# Side-chain swaps in a minibinder against a YHS domain-containing protein

The target was a YHS domain-containing protein, or possibly one domain of it.

Target sequence: MSSHDHHHDGHEAQSHPHHHHPAPDAENLVRCPVMPNNLVDPERAEQQGLYRDYEGKRYWFCCAGCGPLWDADPARYAHAA

Starting binder sequence: PMSIDELKKEITDPSFYKSKEKQIDYLKHFILVIEEKRANEDDIDDIELYDKAINISYQAIENIKNEVKTAKDLKAYGLFIKGLVLEVL

Predicted starting complex, target first:
């Protein structure tokens, strides 16, 4: 009975959840210099204060804990990036 | 296994910031807690947060084992763990 509703139109026109549902813009992702396996949306990171400027370049962090690690040795993380 | 309240209490203890072993053990317990939360979570944003936290925690364990050489580094990793945990829990 319910199986005669096999039509799946409609919601397949829905945008890809990750591409349109999450706020991050996948085309502008960068790597966190402290945790390089993690991609960061610079706009979102700036809204959360998760960034530092160093030697004329901005670096964006994936999480709130990265700032303290960066601050202990910025050159280490900036060089590895 | 440590409860969430115990995890939050541990990062208030000054000795946590002076011990590699405490920080590594803490991250292992944190991973177990987050894996359980992730397994019971339906919200895609929260699942992504938990997956990120687990990945970061594994990387931090390796970094603490291999790269922490000074008391300054150890304190910085303690503050890193505190920031991560408070963001997620």

Every structure and outcome described here was computed, and none was measured in an assay.

## The helix 4 contact with target Arg76

Once Glu67→Trp was introduced, the starting design became a weaker predicted binder. Binder Glu67, in helix 4, had formed a salt bridge with target Arg76, whereas the tryptophan only packed against that arginine. An aromatic ring can lie favorably against a guanidinium group, but here it apparently did not make up for the lost charge pair. Glu67 was kept.

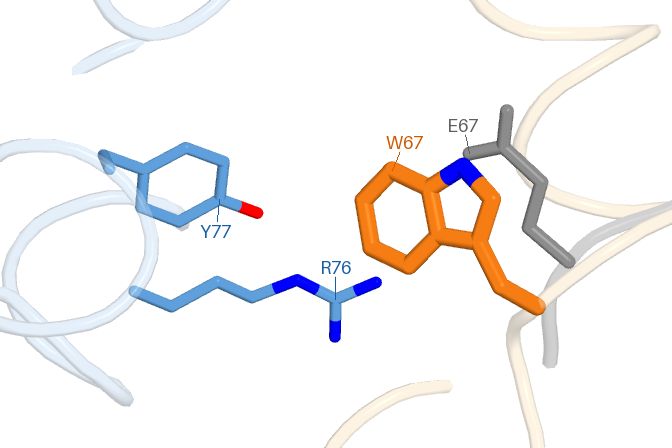
Glu67→Trp beside target Arg76 and Tyr77, with the old side chain in gray, the new one in orange and the target's residues in blue. Throughout, dashed lines are the polar contacts of just the one model drawn; the discussion ignores those that don't recur across predictions.

## Helix 5 near target Ala64

Glu87→Tyr appeared strongly detrimental to predicted binding. Binder Glu87, in helix 5, had packed against target Cys63 and Ala64 and made a hydrogen bond to the Ala64 backbone. Tyrosine retained only the packing on Ala64, and the binder shifted on the target. The long, rigid ring was probably unable to place a polar group where the backbone could use it, and the swap was dropped.

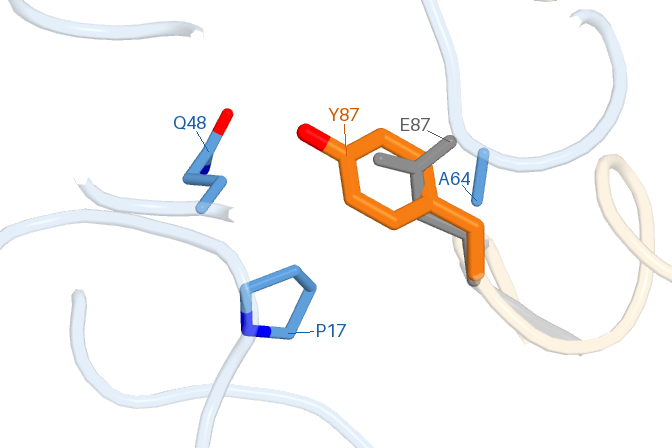
Glu87→Tyr with target Pro17, Gln48 and Ala64, the old binder laid onto the new pose.

What Glu87→Gln did to predicted binding was strengthen it. Glutamine gave up the packing on target Cys63 but preserved both the packing on Ala64 and the hydrogen bond to its backbone. It has nearly the shape of glutamate without the charge, so it may have paid a smaller penalty for leaving water. Together, the two swaps suggested that this position suited a slim, neutral side chain able to hydrogen-bond. The Gln87 variant became the working design.

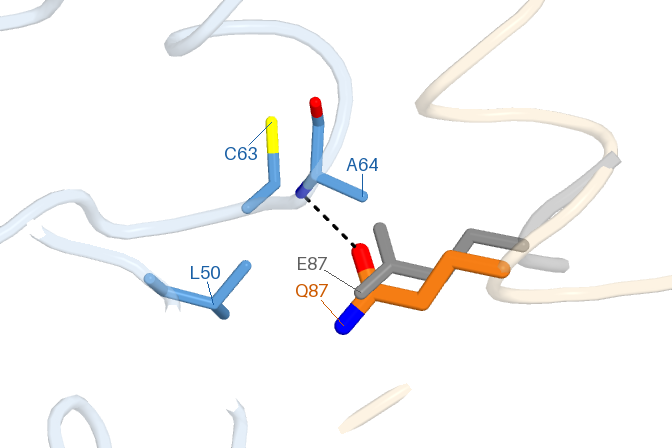
Glu87→Gln with target Leu50, Cys63 and Ala64.

After Val85→Tyr, computed binding to the target was reduced. Although binder position 85 lay in the same helix, neither valine nor tyrosine made a lasting contact with the target, so the contacts did not explain the loss. The larger ring may have disturbed the binder's own packing. Val85 stayed.

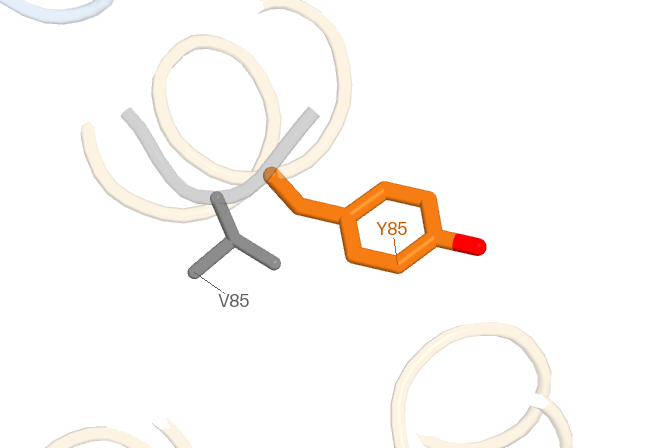
Val85→Tyr, with no target residue close enough to be drawn.

## Helices 3 and 4 and the target's Cys62 and Met35 loops

With Lys52→Glu in place, the binder was predicted to bind more weakly. Binder Lys52, in helix 4, had made a hydrogen bond to the backbone of target Cys62, which the glutamate only grazed. The salt bridge between binder Glu48 and target Arg44 also disappeared, and new packing of binder Gln87 on target Cys63 did not compensate. Lysine can donate a hydrogen bond to a backbone carbonyl, while a carboxylate cannot, and a second negative charge one turn from Glu48 may have unsettled that residue too. Lys52 was retained.

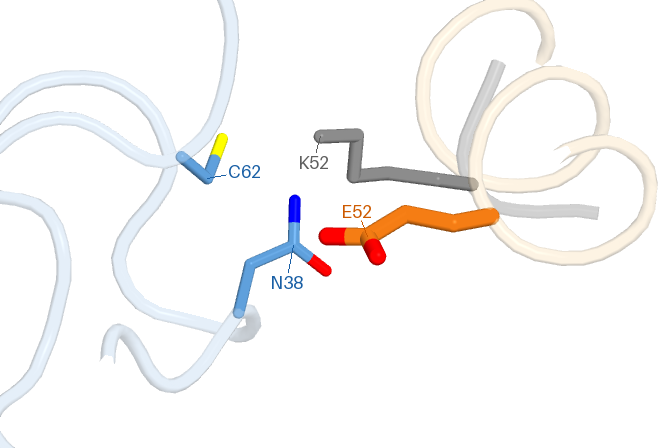
Lys52→Glu with target Asn38 and Cys62.

Lys28→Tyr appeared beneficial to binding in the model. Binder position 28, in helix 3, had no consistent contact with the target as either residue, although the binder's placement changed. The contacts gave no reason for the gain, and an indirect effect on how the helices sat together was only a possibility. Tyr28 joined Gln87 in the working design.

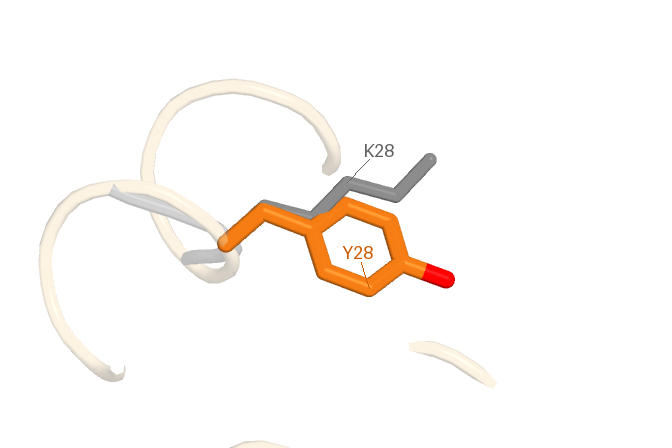
Lys28→Tyr, the old binder laid onto the new pose, with no target residue close enough to be drawn.

The effect of Gln59→His was to weaken predicted binding sharply. Binder Gln59, in helix 4, had packed against target Met35. Histidine made only glancing contact with Met35 and Asn37, and the pose moved. A flexible glutamine could presumably lie along the methionine in a way that the shorter, stiffer histidine could not. The working design kept Gln59.

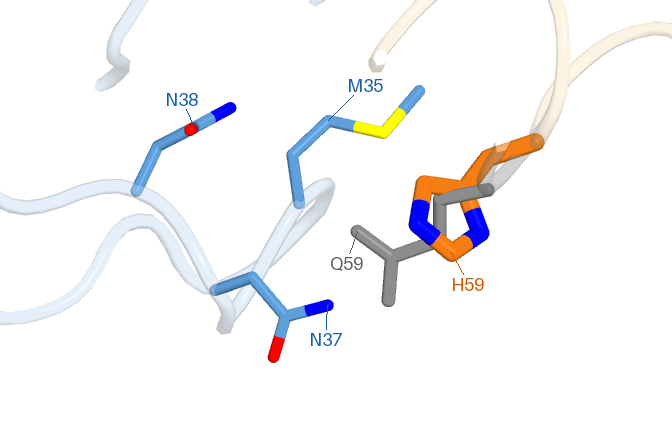
Gln59→His with target Met35, Asn37 and Asn38.

## Helix 5 along target Cys63 to Ala72

Following Ala76→Ser, modelled binding to the target was essentially unchanged. Binder Ala76, in helix 5, only brushed target Leu69 and Ala72, and serine did the same. The added hydroxyl found no hydrogen-bonding partner on the target, and so light a contact seemed to tolerate either small residue. Ala76 remained.

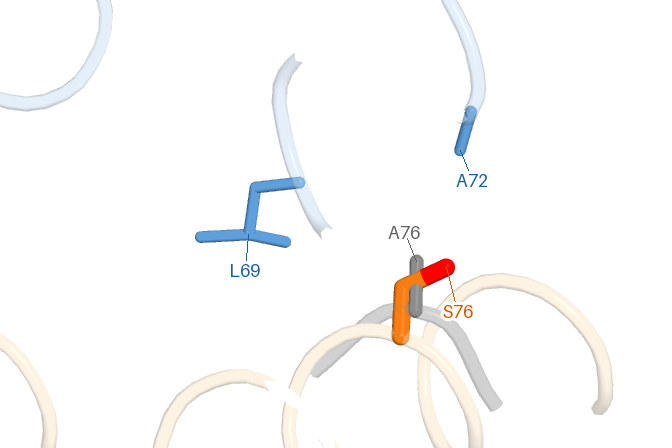
Ala76→Ser with target Leu69 and Ala72.

Once Leu84→Val was made, the design became a far weaker binder in the prediction. Binder Leu84, in helix 5, had packed against target Cys63, but valine scarcely reached Cys63 or Gly65. Binder Ile56, in helix 4, also lost its packing on target Cys62. Valine is hydrophobic too, but it is shorter and branches next to the backbone, so the result suggested that leucine's reach and shape mattered to the fit of both helices. Leu84 was kept.

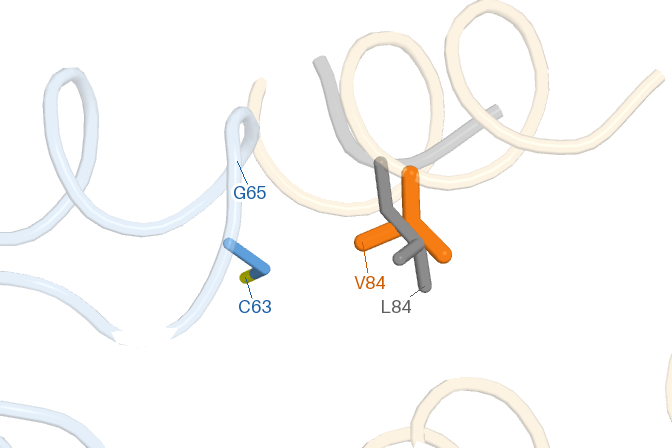
Leu84→Val with target Cys63 and Gly65.

## The binder's termini

Ser3→Asp appeared inconsequential for predicted binding. Binder position 3, in the N-terminal loop, made no sustained contact with the target before or after the swap. The pose shifted, but the added negative charge brought no clear benefit or cost, and Ser3 was left in place.

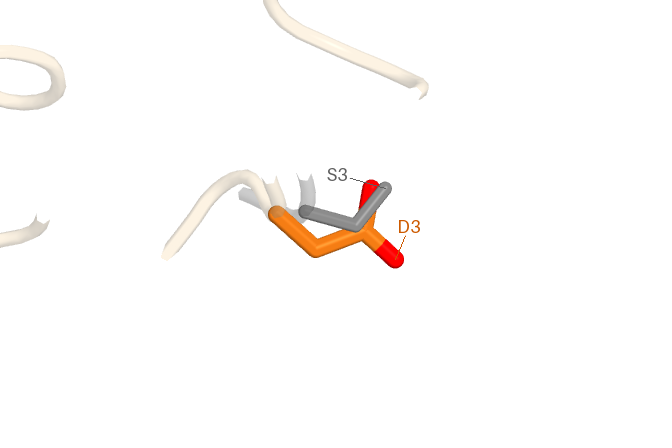
Ser3→Asp, the old binder laid onto the new pose, with no target residue close enough to be drawn.

What Leu89→Gln did to computed binding was weaken it greatly. Neither residue at the binder's C-terminus held a steady contact with the target, yet the pose changed and binder Ala76 came to pack on target Leu69. These contacts did not account for so large a loss. The leucine might have helped anchor the end of helix 5 to the rest of the binder, a role that a polar side chain would fill poorly. Leu89 stayed.

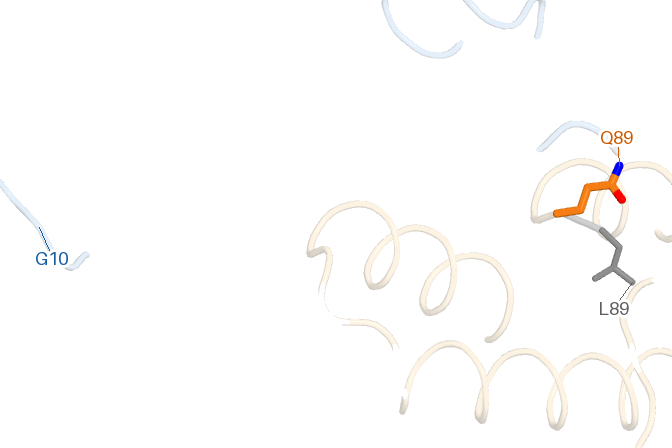
Leu89→Gln with target Gly10.

## The hydrophobic patch around target Cys63

Predicted binding after Leu84→Glu was greatly reduced. In place of leucine's packing on target Cys63, the glutamate packed on both Cys63 and Gly65 and formed hydrogen bonds to the backbones of Ala64 and Gly65. However, the binder moved, its Ile56 lost contact with target Cys62, and its Phe80 no longer packed on target Cys66. New local bonds thus came at the expense of neighboring contacts, and burying a carboxylate was probably costly as well. Both valine and glutamate had disrupted the Ile56 contact, which suggested that the site needed leucine's combination of shape and nonpolar character. Leu84 was again retained.

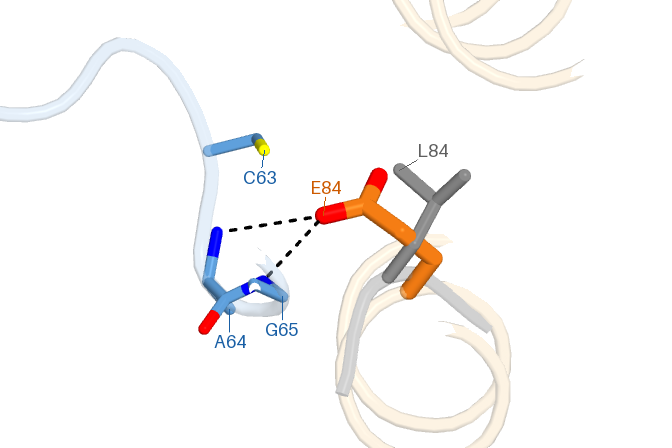
Leu84→Glu with target Cys63, Ala64 and Gly65.

When Phe80→Met was introduced, the binder was expected to bind much less tightly. Binder Phe80, in helix 5, had covered target Met35, Cys63, Gly65, Cys66 and Leu69. Methionine reached only Gly65 and Leu69, and added packing of binder Lys52 on target Cys62 did not offset the loss. The broad, flat ring evidently spanned this largely nonpolar surface better than a narrow, flexible chain. The working design kept Phe80.

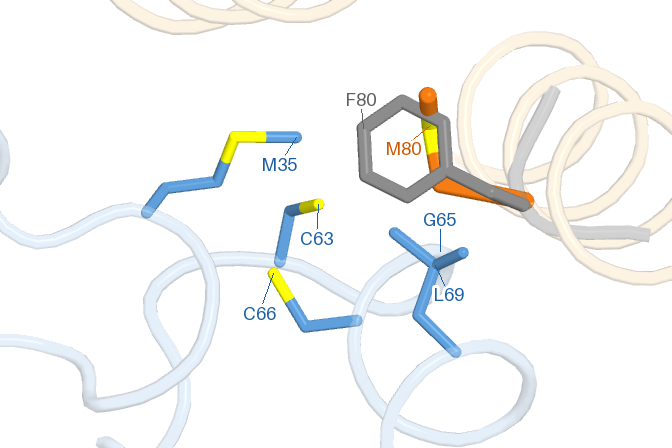
Phe80→Met with target Met35, Cys63, Gly65, Cys66 and Leu69.

## The loop before helix 4

Glu41→Tyr appeared detrimental to modelled binding. Binder position 41 lay in a loop and had no stable contact with the target as glutamate or tyrosine. The pose shifted, but no particular contact explained the decline. Of the three tyrosines placed away from the interface, only the one at position 28 had helped, so there was no general benefit in adding aromatic rings. Glu41 remained.

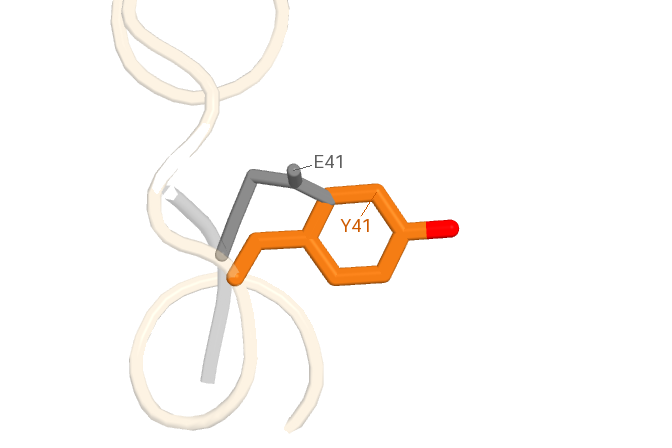
Glu41→Tyr, the old binder laid onto the new pose, with no target residue close enough to be drawn.

## Helix 5 opposite target Ala64 and Pro68

The predicted effect of Gly83→Ala was to strengthen binding. Binder Gly83, in helix 5, had made only marginal contact with target Ala64 and Gly65. Alanine packed against Ala64 and Pro68, with an accompanying shift in pose. Its methyl group probably filled a small gap between nonpolar surfaces, and alanine's greater preference for a helix may also have contributed. Ala83 was carried into the working design alongside Tyr28 and Gln87.

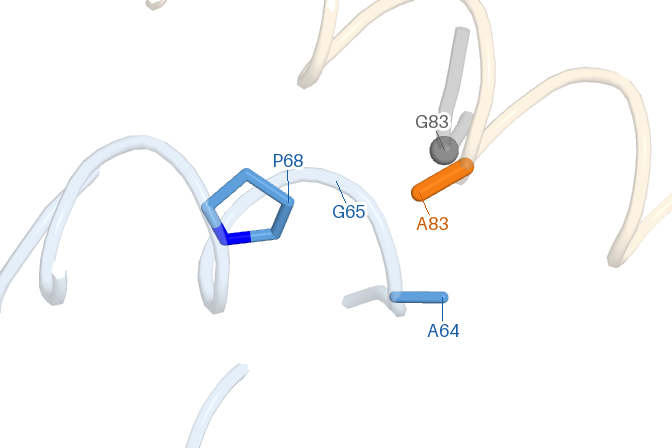
Gly83→Ala with target Ala64, Gly65 and Pro68.

## The helix 4 contact with target Arg44

After Glu48→Gln, predicted binding to the target was about the same. Binder Glu48, in helix 4, had formed a salt bridge with target Arg44, while the neutral glutamine made no persistent contact. The pair therefore seemed to contribute little, perhaps because water competed for both charges. This also suggested that its loss was not the main cost of the earlier Lys52→Glu swap. Glu48 was left in place.

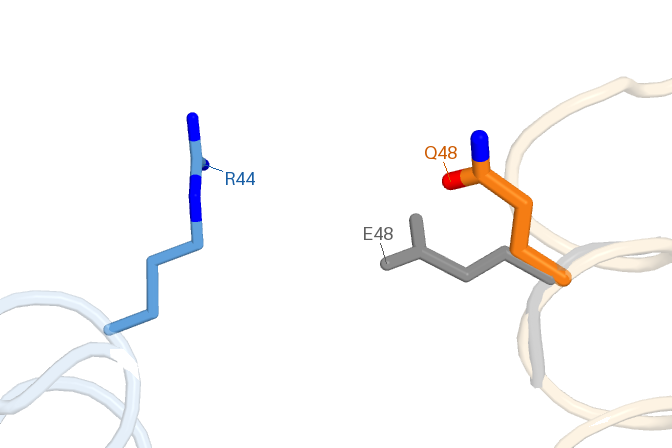
Glu48→Gln with target Arg44.

## The resulting interface

The best design carried Lys28→Tyr/Gly83→Ala/Glu87→Gln. It was predicted to bind far better than the starting design, and its interface was modelled with confidence. Binder Asn55 and Gln59 both formed hydrogen bonds with target Asn38, which the starting design had lacked, although these could not be traced to any one swap.

Final binder sequence: PMSIDELKKEITDPSFYKSKEKQIDYLYHFILVIEEKRANEDDIDDIELYDKAINISYQAIENIKNEVKTAKDLKAYGLFIKALVLQVL

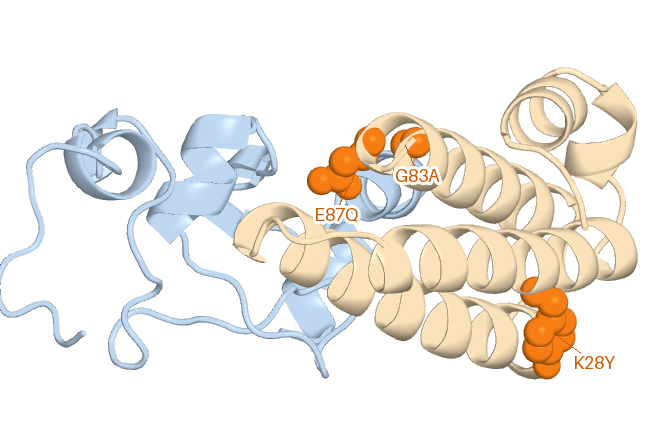
The whole final complex, with the target in pale blue, the binder in pale orange and the side chains that differ from the start as orange spheres.

The predictions favored a close nonpolar fit of helix 5 against the target surface formed by Met35 and the stretch from Cys62 to Leu69. On the binder, that meant a broad aromatic ring at position 80, leucine at 84 and a small methyl group at 83, followed by a neutral glutamine at 87 bonded to the target's Ala64 backbone. Binder Ile56, Tyr77 and Leu79 extended the packing, and Lys72 bonded to the backbone of target Ala72, but none of these four was varied.

In helix 4, the predictions favored a hydrogen-bond donor at binder position 52 for the target's Cys62 backbone, a flexible glutamine at 59 beside target Met35 and Asn38, and an acid at 67 opposite target Arg76. The binder's charge at 48 was dispensable, and position 76 accepted alanine or serine. Away from direct contact, binder Tyr28, Glu41, Val85 and Leu89 were each preferred to the alternative tried, for reasons that remained unclear.

The predictions argued against narrowing the side chain at binder position 80, shortening or charging the one at 84, reversing the charge at 52, and placing rings at the polar positions 59, 67 and 87. They also disfavored gaining new hydrogen bonds at the cost of the packing around target Cys62 and Cys66.